Engineer: The target is thiamine biosynthesis protein S from Rhodymeniophycidae: MKYNIVFVNGQAFNCYQSMCLKDLLIYLNFDTNLVAVEYNKEIINSSFFDAVILKSQDCIEVITIAGGG

The starting antibody Fv, numbered sequentially along each chain, is: VH: QVQLVQSGAEVKKPGASVKVSCKASGYTFDDYTISWVRQAPGQGIEWMGWINPDEDFTNYAQKVQGRVTMTTDRSTSTAYMDLRSLRSDDTAVYYCARGKFELGPFSRAFNFMDVWGQGTTVTVSS VL: DVVMTQSPLSLPVTLGQPASISCRSSQSLQFQNEPSSLNWFQQRPGQSPRRLIYKASNRASGVPDRFSGSGSGTDFTLKISRVEAEDVGFYYCMQDFKLPYTFGGGTKVEIK

A model of the two together, with the target as the first chain:
């Protein structure tokens, strides 16, 4: 099984090849309806989370809207 | 024996650039990342970024973003760190260190800087 | 950035006696039930840093068993059970939890 290394909020995580952004967010316990996501410096609308296929060294910034901070 | 050997000391003027080399031996170069860190006199150690030679991916600390370029030459197992627009507060000992992300399913990837080069002193003065 | 705070800054010790160094992070270095992303390095006089401990408590290869790491979350300790003359130098903690990776300010261990 081959894995990609991606960064979420500066933390390195292992992902299966062909894993989508939505699956990663769910694994990390984000509510995909309550987050703002920047994928490699580009804001991604939540309707596209399952279309974004993660690649090695992807940098993802996630902000929880409901957390105040 | 795993070893990282760095280039010699440099004296530079403000506004110049410096390129430090880090030659690796004793392991498969492409299997490990190379991190660069620096330590100014009397100050803590600052991580500058890393390069993954297998994929030529880099990640730079925000503080040096725009001034640093990290590269490798896989044929000579050598990593390079090029720091531009030098300022006096760039005076430091610069180290390379190899690291590797642990692979595994759906877990954090740890990056262990296990072997360090001997350091390269860069002095920036008028 | 994650701030790493070490204490003490200077630690004079008697040969054969224990030594203890503290490191505290400004935020937790632990994801779920995984080990804390905390490393300890030794820098002997005139030498480059050497890894002693990773994942808070795991000794690196070739490190004597008198060195041990403990702690989790935000509070970590490096212990030397019986200090030897070769243990003189600086000790640094480092977090590899969140970019940018950050180091503590260092602790100087010296024989009194």
């Amino acid at each position: 099984m081959k894995y990609n290394i991606v960064f979420v909020n500066g933390q390195a995580f292992n992902c299966y090849q062909s894993m989508c952004l939505k699956d990663l967010l769910i694994y990390l316990n984000f509510d995909t309806n309550l987050v703002a996501v920047e994928y490699n410096k580009e804001i991604i609308n939540s309707s596209f989370f399952d279309a974004v296929i993660l690649k090695s060294q992807d940098c993802i910034e996630v902000i929880t809207i409901a957390g105040g901070g | 024996q795993v070893q990282l050997v760095q280039s010699g000391a440099e004296v530079k003027k403000p506004g110049a650039s410096v390129k430090v080399s880090c030659k690796a031996s004793g392991y498969t170069f492409d299997d490990y990342t190379i991190s660069w860190v620096r330590q100014a006199p009397g100050q803590g150690i600052e991580w500058m970024g890393w390069i993954n030679p297998d994929e030529d991916f880099t990640n730079y600390a925000q503080k040096v973003q725009g001034r640093v370029t990290m590269t490798t030459d896989r044929s000579t197992s050598t990593a390079y760190m090029d720091l531009r627009s030098l300022r006096s507060d760039d005076t430091a000992v610069y180290y390379c260190a190899r690291g590797k992300f642990e692979l595994g399913p759906f877990s954090r990837a740890f990056n262990f800087m296990d072997v360090w080069g001997q350091g390269t002193t860069v002095t920036v003065s008028s | 950035d994650v701030v790493m705070t070490q204490s003490p800054l200077s630690l004079p010790v008697t040969l054969g006696q224990p030594a203890s160094i503290s490191c505290r992070s400004s935020q937790s270095l632990q994801f779920q039930n995984e080990p804390s992303s905390l490393n300890w390095f030794q820098q002997r006089p005139g030498q480059s840093p050497r890894r002693l401990i990773y994942k808070a408590s795991n000794r690196a290869s070739g490190v004597p068993d008198r060195f041990s790491g403990s702690g989790s979350g935000t509070d970590f300790t490096l212990k030397i059970s019986r200090v030897e003359a070769e243990d003189v130098g600086f000790y640094y903690c480092m977090q590899d939890f969140k970019l940018p990776y950050t180091f503590g300010g260092g602790t100087k261990v010296e024989i009194k």

Analyst: All structures and binding effects here are model predictions, not experimental findings.

Engineer: The first trial combines heavy-chain N59→L and F101→W with light-chain F31→D and L99→G. How does its affinity compare with the starting design's?

Analyst: It is predicted to fall short, with no reliable pose. Originally, heavy-chain F101 packs against target I5, F7 and A12, light-chain F31 against target F13 and L28, and light-chain L99 against target F7 and G10. Aspartate and glycine probably give up hydrophobic packing, though no single swap can be blamed.

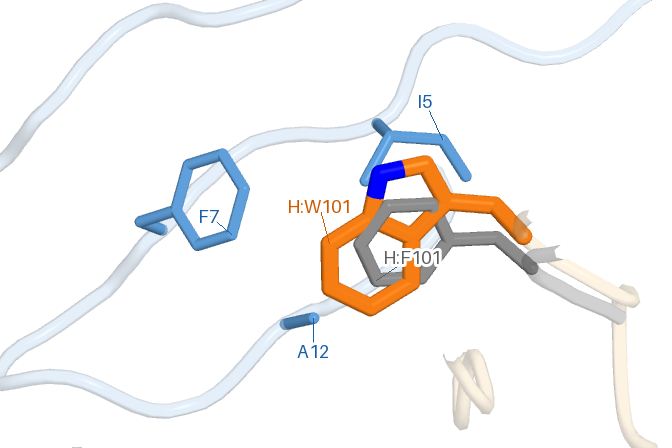
Heavy-chain F101→W beside target I5, F7 and A12, with the old side chain gray, the new one orange and target residues blue. In every panel, a dashed line is a polar contact in that particular model; the description keeps to bonds found in a majority of the models.

Engineer: How would heavy-chain L103→K and light-chain Q32→R change engagement with the target?

Analyst: They greatly strengthen predicted engagement, making this the parent sequence. In CDR-H3, lysine packs on target I5 as leucine did. In CDR-L1, glutamine only grazed the target, whereas the longer arginine hydrogen-bonds to the backbone of target Y27, and light-chain F31 now packs on that residue too. Anchoring this helix may explain the gain, but neither swap is tested alone.

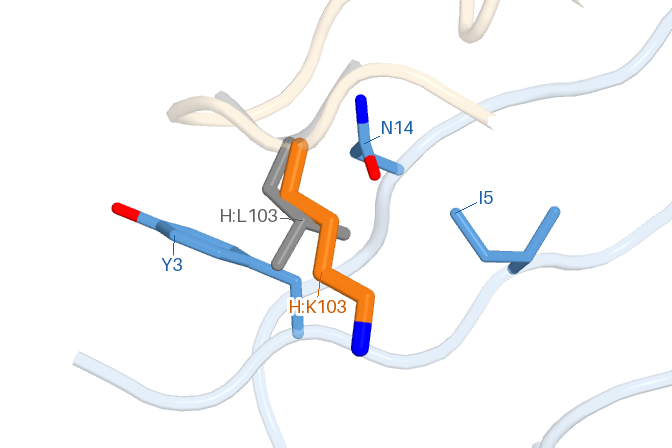
Heavy-chain L103→K with target Y3, I5 and N14.

Engineer: With heavy-chain E102→Q, S107→V and A109→L, would binding suffer?

Analyst: Yes, predicted binding suffers badly, and no dependable pose emerges. In the parent sequence, heavy-chain E102 and S107 hydrogen-bond with target N14, while A109 pairs backbone to backbone with target A12. Bulkier side chains may keep CDR-H3 from lying so close to that strand.

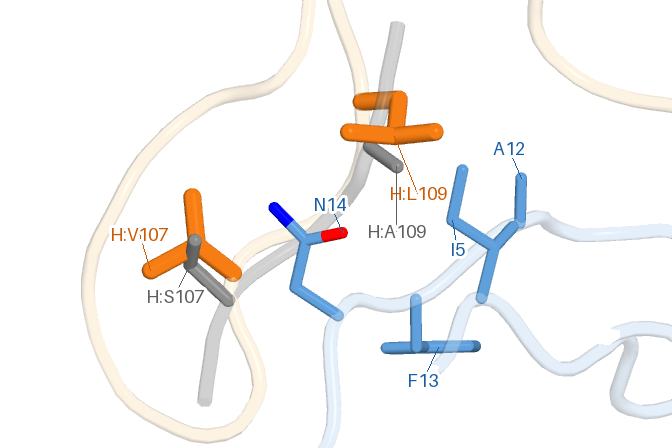
Heavy-chain A109→L and S107→V with target I5, A12, F13 and N14.

Engineer: What happens with heavy-chain G104→T and F106→L plus light-chain F31→T and F97→Y?

Analyst: Modelled binding gets much weaker, and the pose is uncertain. Heavy-chain F106 and light-chain F31 both pack around target Y27 in the parent sequence, so shrinking them together may loosen that patch. The effects at heavy-chain 104, near target N14, and light-chain 97, against target Q11, can't be separated out.

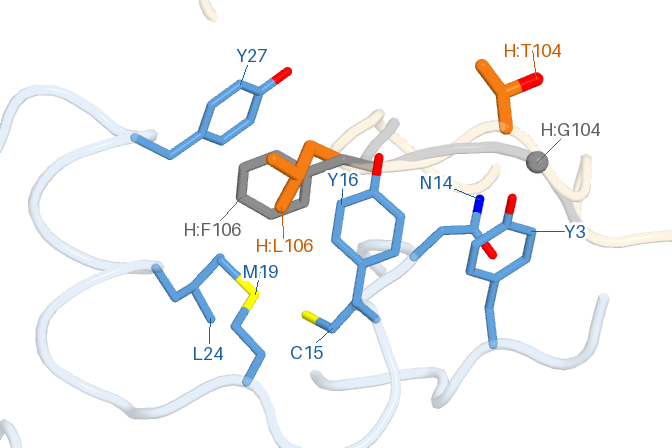
Heavy-chain F106→L and G104→T with target N14, Y16, M19 and Y27.

Engineer: Is heavy-chain N52→Q with light-chain F31→Y a stronger binder, a weaker one, or no change?

Analyst: A weaker binder, by prediction. Glutamine gains a hydrogen bond to target Q57, which asparagine only brushed. The tyrosine keeps target F13 and L28 but loses Y27, so its hydroxyl may fit poorly in that hydrophobic patch.

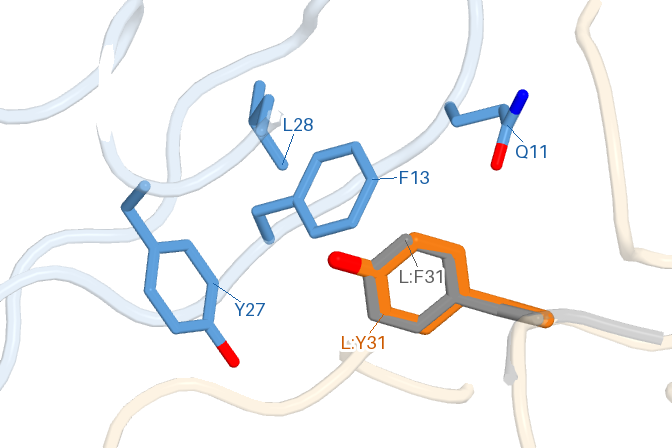
Light-chain F31→Y with target F13, Y27 and L28.

Engineer: How do heavy-chain F57→Y, R108→P and F112→Y, with light-chain N58→E, alter recognition?

Analyst: Predicted recognition worsens. Heavy-chain Y57 adds target S56 to its Q57 contact, and heavy-chain 112 and light-chain 58 have no lasting contact either way. Proline only skims target F13, where arginine packed, though heavy-chain A109 picks that residue up. The contacts don't single out a cause.

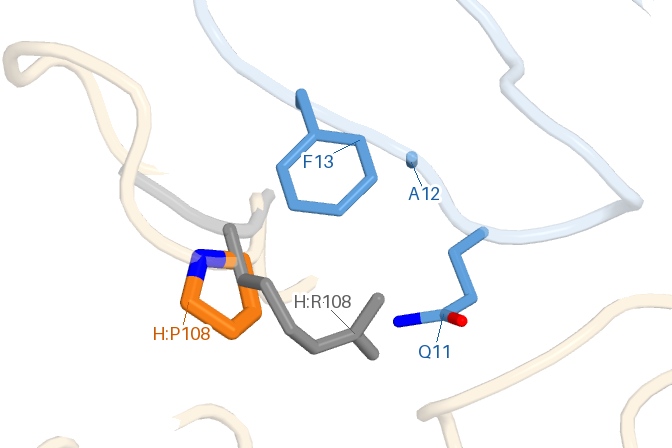
Heavy-chain R108→P with target Q11, A12 and F13.

Engineer: How does heavy-chain G104→R with A109→L compare with the parent sequence in affinity?

Analyst: It falls far short in the prediction. Position 104 gains a backbone hydrogen bond with target N14, and leucine adds target F13 and N14 to alanine's contacts. But heavy-chain F101 loses target F7 and A12, and light-chain F31 loses target Y27. The added bulk seems to displace neighbouring aromatic rings.

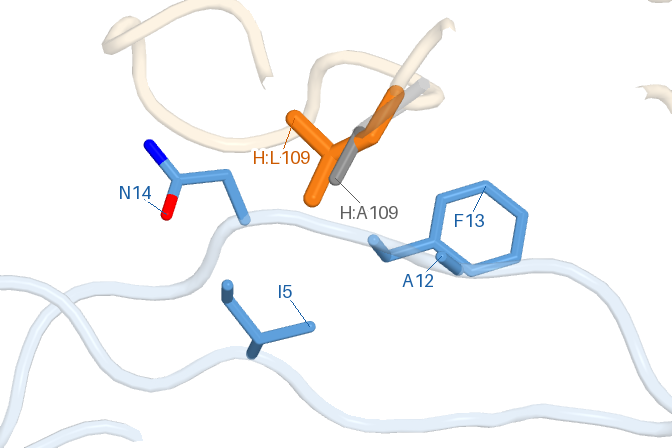
Heavy-chain A109→L with target I5, A12, F13 and N14.

Engineer: How would heavy-chain G104→A, F106→L and S107→G, with light-chain F97→Y, change engagement?

Analyst: They strengthen predicted engagement, and this becomes the parent sequence. Alanine packs and hydrogen-bonds at target N14, which the old glycine hardly reached. Heavy-chain G107 keeps the backbone pairing with target N14, while L106 covers less than phenylalanine but retains target M19 and Y27. Tyrosine adds a hydrogen bond to target Q11. Heavy-chain P105 and R108 also gain bonds to the backbone of target Y16 and A12, respectively, so smaller side chains may let the loop settle closer.

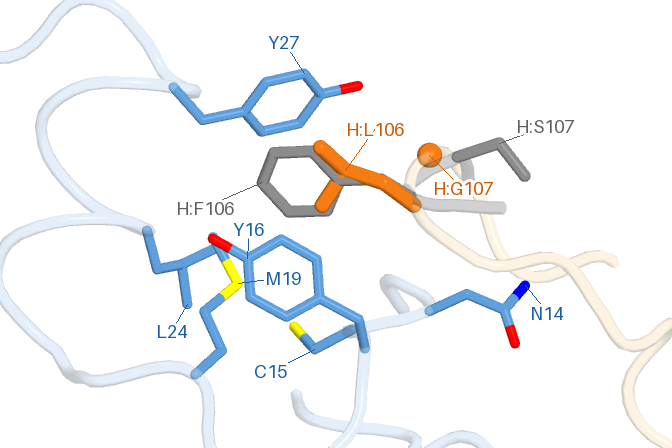
Heavy-chain F106→L and S107→G with target N14, Y16, M19 and Y27.

Engineer: Would binding suffer with heavy-chain F101→Y, K103→R and A109→M plus light-chain F31→Y?

Analyst: Yes, severely by prediction, with no trustworthy pose. Heavy-chain K103 makes little contact by now, but F101 and A109 share target I5 and A12. Methionine may crowd that spot, as leucine seemed to, and both tyrosines bring hydroxyls to largely nonpolar surfaces.

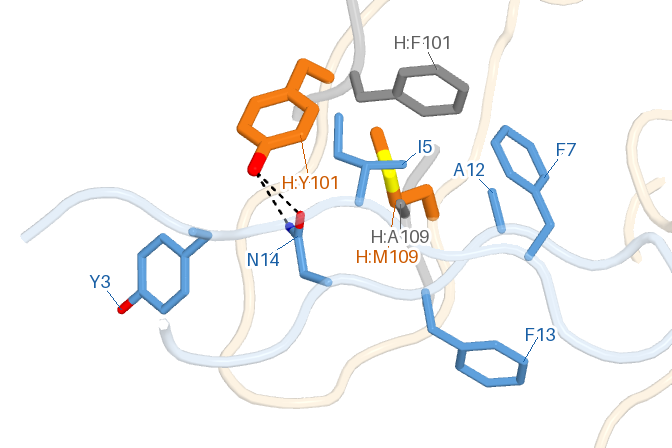
Heavy-chain A109→M and F101→Y with target I5, F7, A12 and F13.

Engineer: What happens if we go with heavy-chain F101→Y, A104→L and R108→P?

Analyst: Computed binding gets weaker. Tyrosine preserves phenylalanine's contacts, but leucine loses alanine's hold on target N14. Proline keeps target F13 while dropping the hydrogen bonds to A12 and N14. Heavy-chain P105 also lets go of target Y3 and Y16, suggesting that the neighbouring leucine shifts the loop.

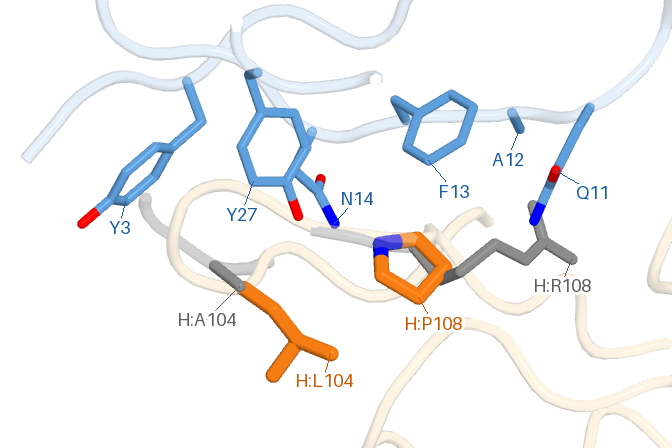
Heavy-chain R108→P and A104→L with target Y3, A12, F13 and N14.

Engineer: Stronger, weaker or no change for heavy-chain A104→S and R108→E with light-chain F31→M and K98→Y?

Analyst: A much weaker binder, as modelled, and its pose is unresolved. The swaps disturb heavy-chain contacts with target A12, F13 and N14, the light-chain ring against target Y27, and the lysine against target G10 and Q11. Which matters most is unclear.

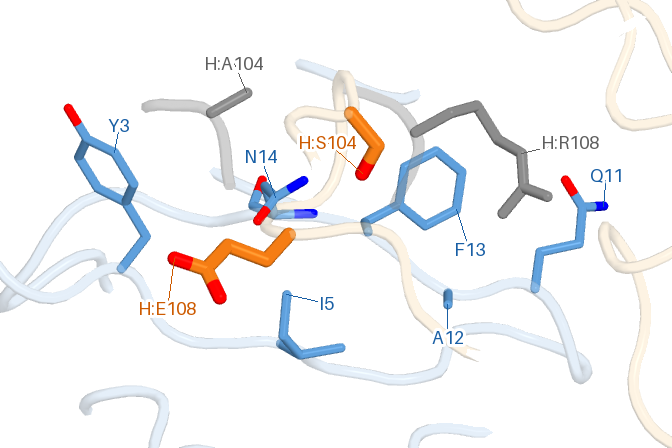
Heavy-chain R108→E and A104→S, laid onto the parent sequence's pose, with target A12, F13 and N14.

Engineer: How do heavy-chain Y32→D and R108→P, with light-chain N58→E, alter recognition?

Analyst: Predicted recognition improves, giving a new parent sequence. Proline again keeps target F13 and gives up arginine's hydrogen bonds, and light-chain K98 loses target Q11. Neither acidic residue steadily touches the target, so contacts don't explain the gain. Proline might stiffen the loop, but it also appears in two losing trials, so any benefit would depend on context.

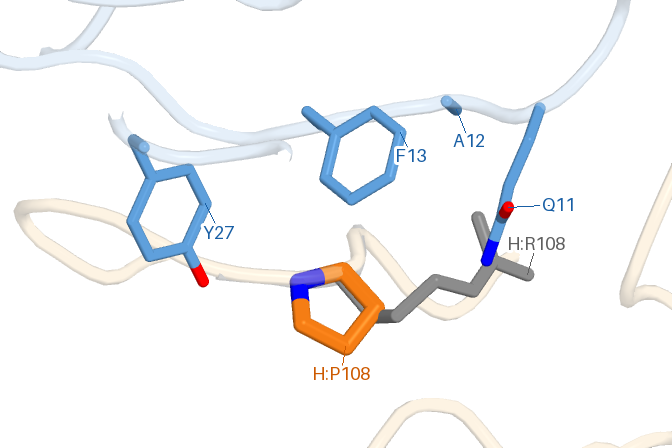
Heavy-chain R108→P with target A12, F13 and Y27.

Engineer: How does affinity compare with heavy-chain F29→L and N52→L plus light-chain E34→S?

Analyst: It is predicted to match the parent sequence closely, so the swaps aren't kept. Heavy-chain L52 packs on target Q57, which asparagine merely grazed, and heavy-chain E55 joins it. The other two positions make no stable contact before or after.

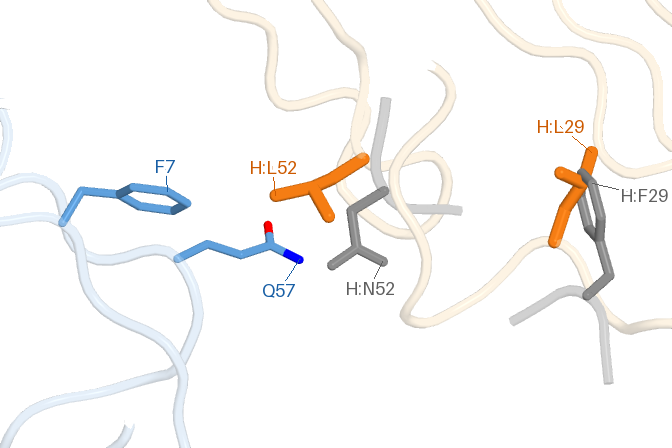
Heavy-chain N52→L and F29→L with target F7 and Q57.

Engineer: How would heavy-chain N52→L with F112→Y change engagement?

Analyst: Modelled engagement is essentially unchanged, and the parent sequence stays. Leucine again meets target Q57 and heavy-chain F57 reaches target C59, while position 112 still lacks a steady contact.

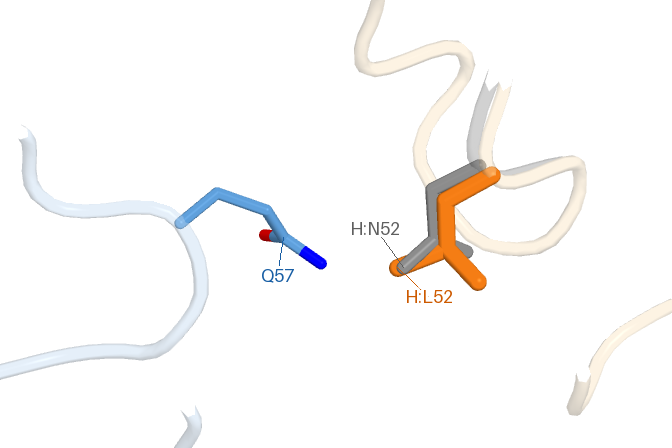
Heavy-chain N52→L beside target Q57.

Engineer: Would binding suffer with just heavy-chain N52→L and light-chain E34→S?

Analyst: No, it is expected to hold steady, so the parent sequence stands. Serine, like glutamate, has no settled contact, and leucine once more packs on target Q57. A hydrophobic group against this polar loop residue apparently adds little.

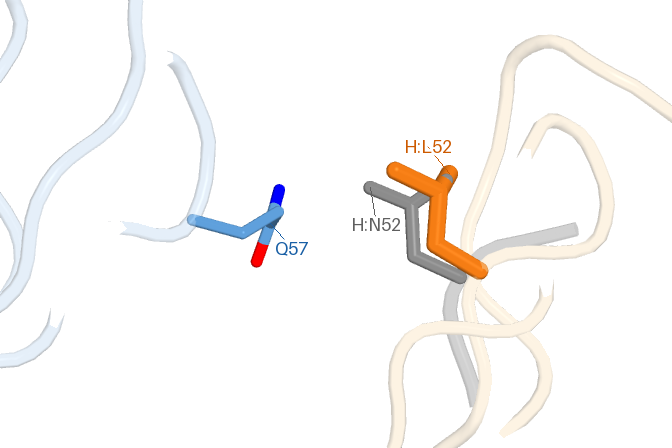
Heavy-chain N52→L next to target Q57.

Engineer: Which design is best overall?

Analyst: The twelfth trial's, predicted to bind far better than the start, with a confident interface. It carries heavy-chain Y32→D, L103→K, G104→A, F106→L, S107→G and R108→P, and light-chain Q32→R, N58→E and F97→Y.

Its sequence is: VH: QVQLVQSGAEVKKPGASVKVSCKASGYTFDDDTISWVRQAPGQGIEWMGWINPDEDFTNYAQKVQGRVTMTTDRSTSTAYMDLRSLRSDDTAVYYCARGKFEKAPLGPAFNFMDVWGQGTTVTVSS VL: DVVMTQSPLSLPVTLGQPASISCRSSQSLQFRNEPSSLNWFQQRPGQSPRRLIYKASERASGVPDRFSGSGSGTDFTLKISRVEAEDVGFYYCMQDYKLPYTFGGGTKVEIK

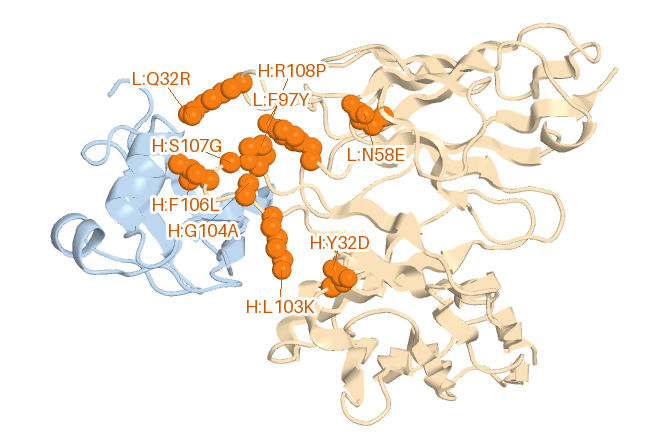
The whole final complex, target pale blue and binder pale orange, with side chains that differ from the start as orange spheres.

Engineer: What does this target want from a binder?

Analyst: The predictions favor a CDR-H3 that pairs its backbone with target A12, N14 and Y16, using small residues at heavy-chain 104, 107 and 109 and a proline at 105. Around it they favor hydrophobic packing: heavy-chain F101 on target I5 and A12, heavy-chain L106 on target M19 and Y27, light-chain F31 on target F13, Y27 and L28, and heavy-chain W50 and light-chain L99 on target F7. Polar partners complete the fit: light-chain R32 for the target Y27 backbone, light-chain Y97 for target Q11, and heavy-chain D54 in a salt bridge with target K2.

They disfavor bulk at heavy-chain 104 and 109 and replacing heavy-chain F101 or light-chain F31, and extra packing on target Q57 brings no clear gain. Since every trial combines swaps, these preferences remain inferences.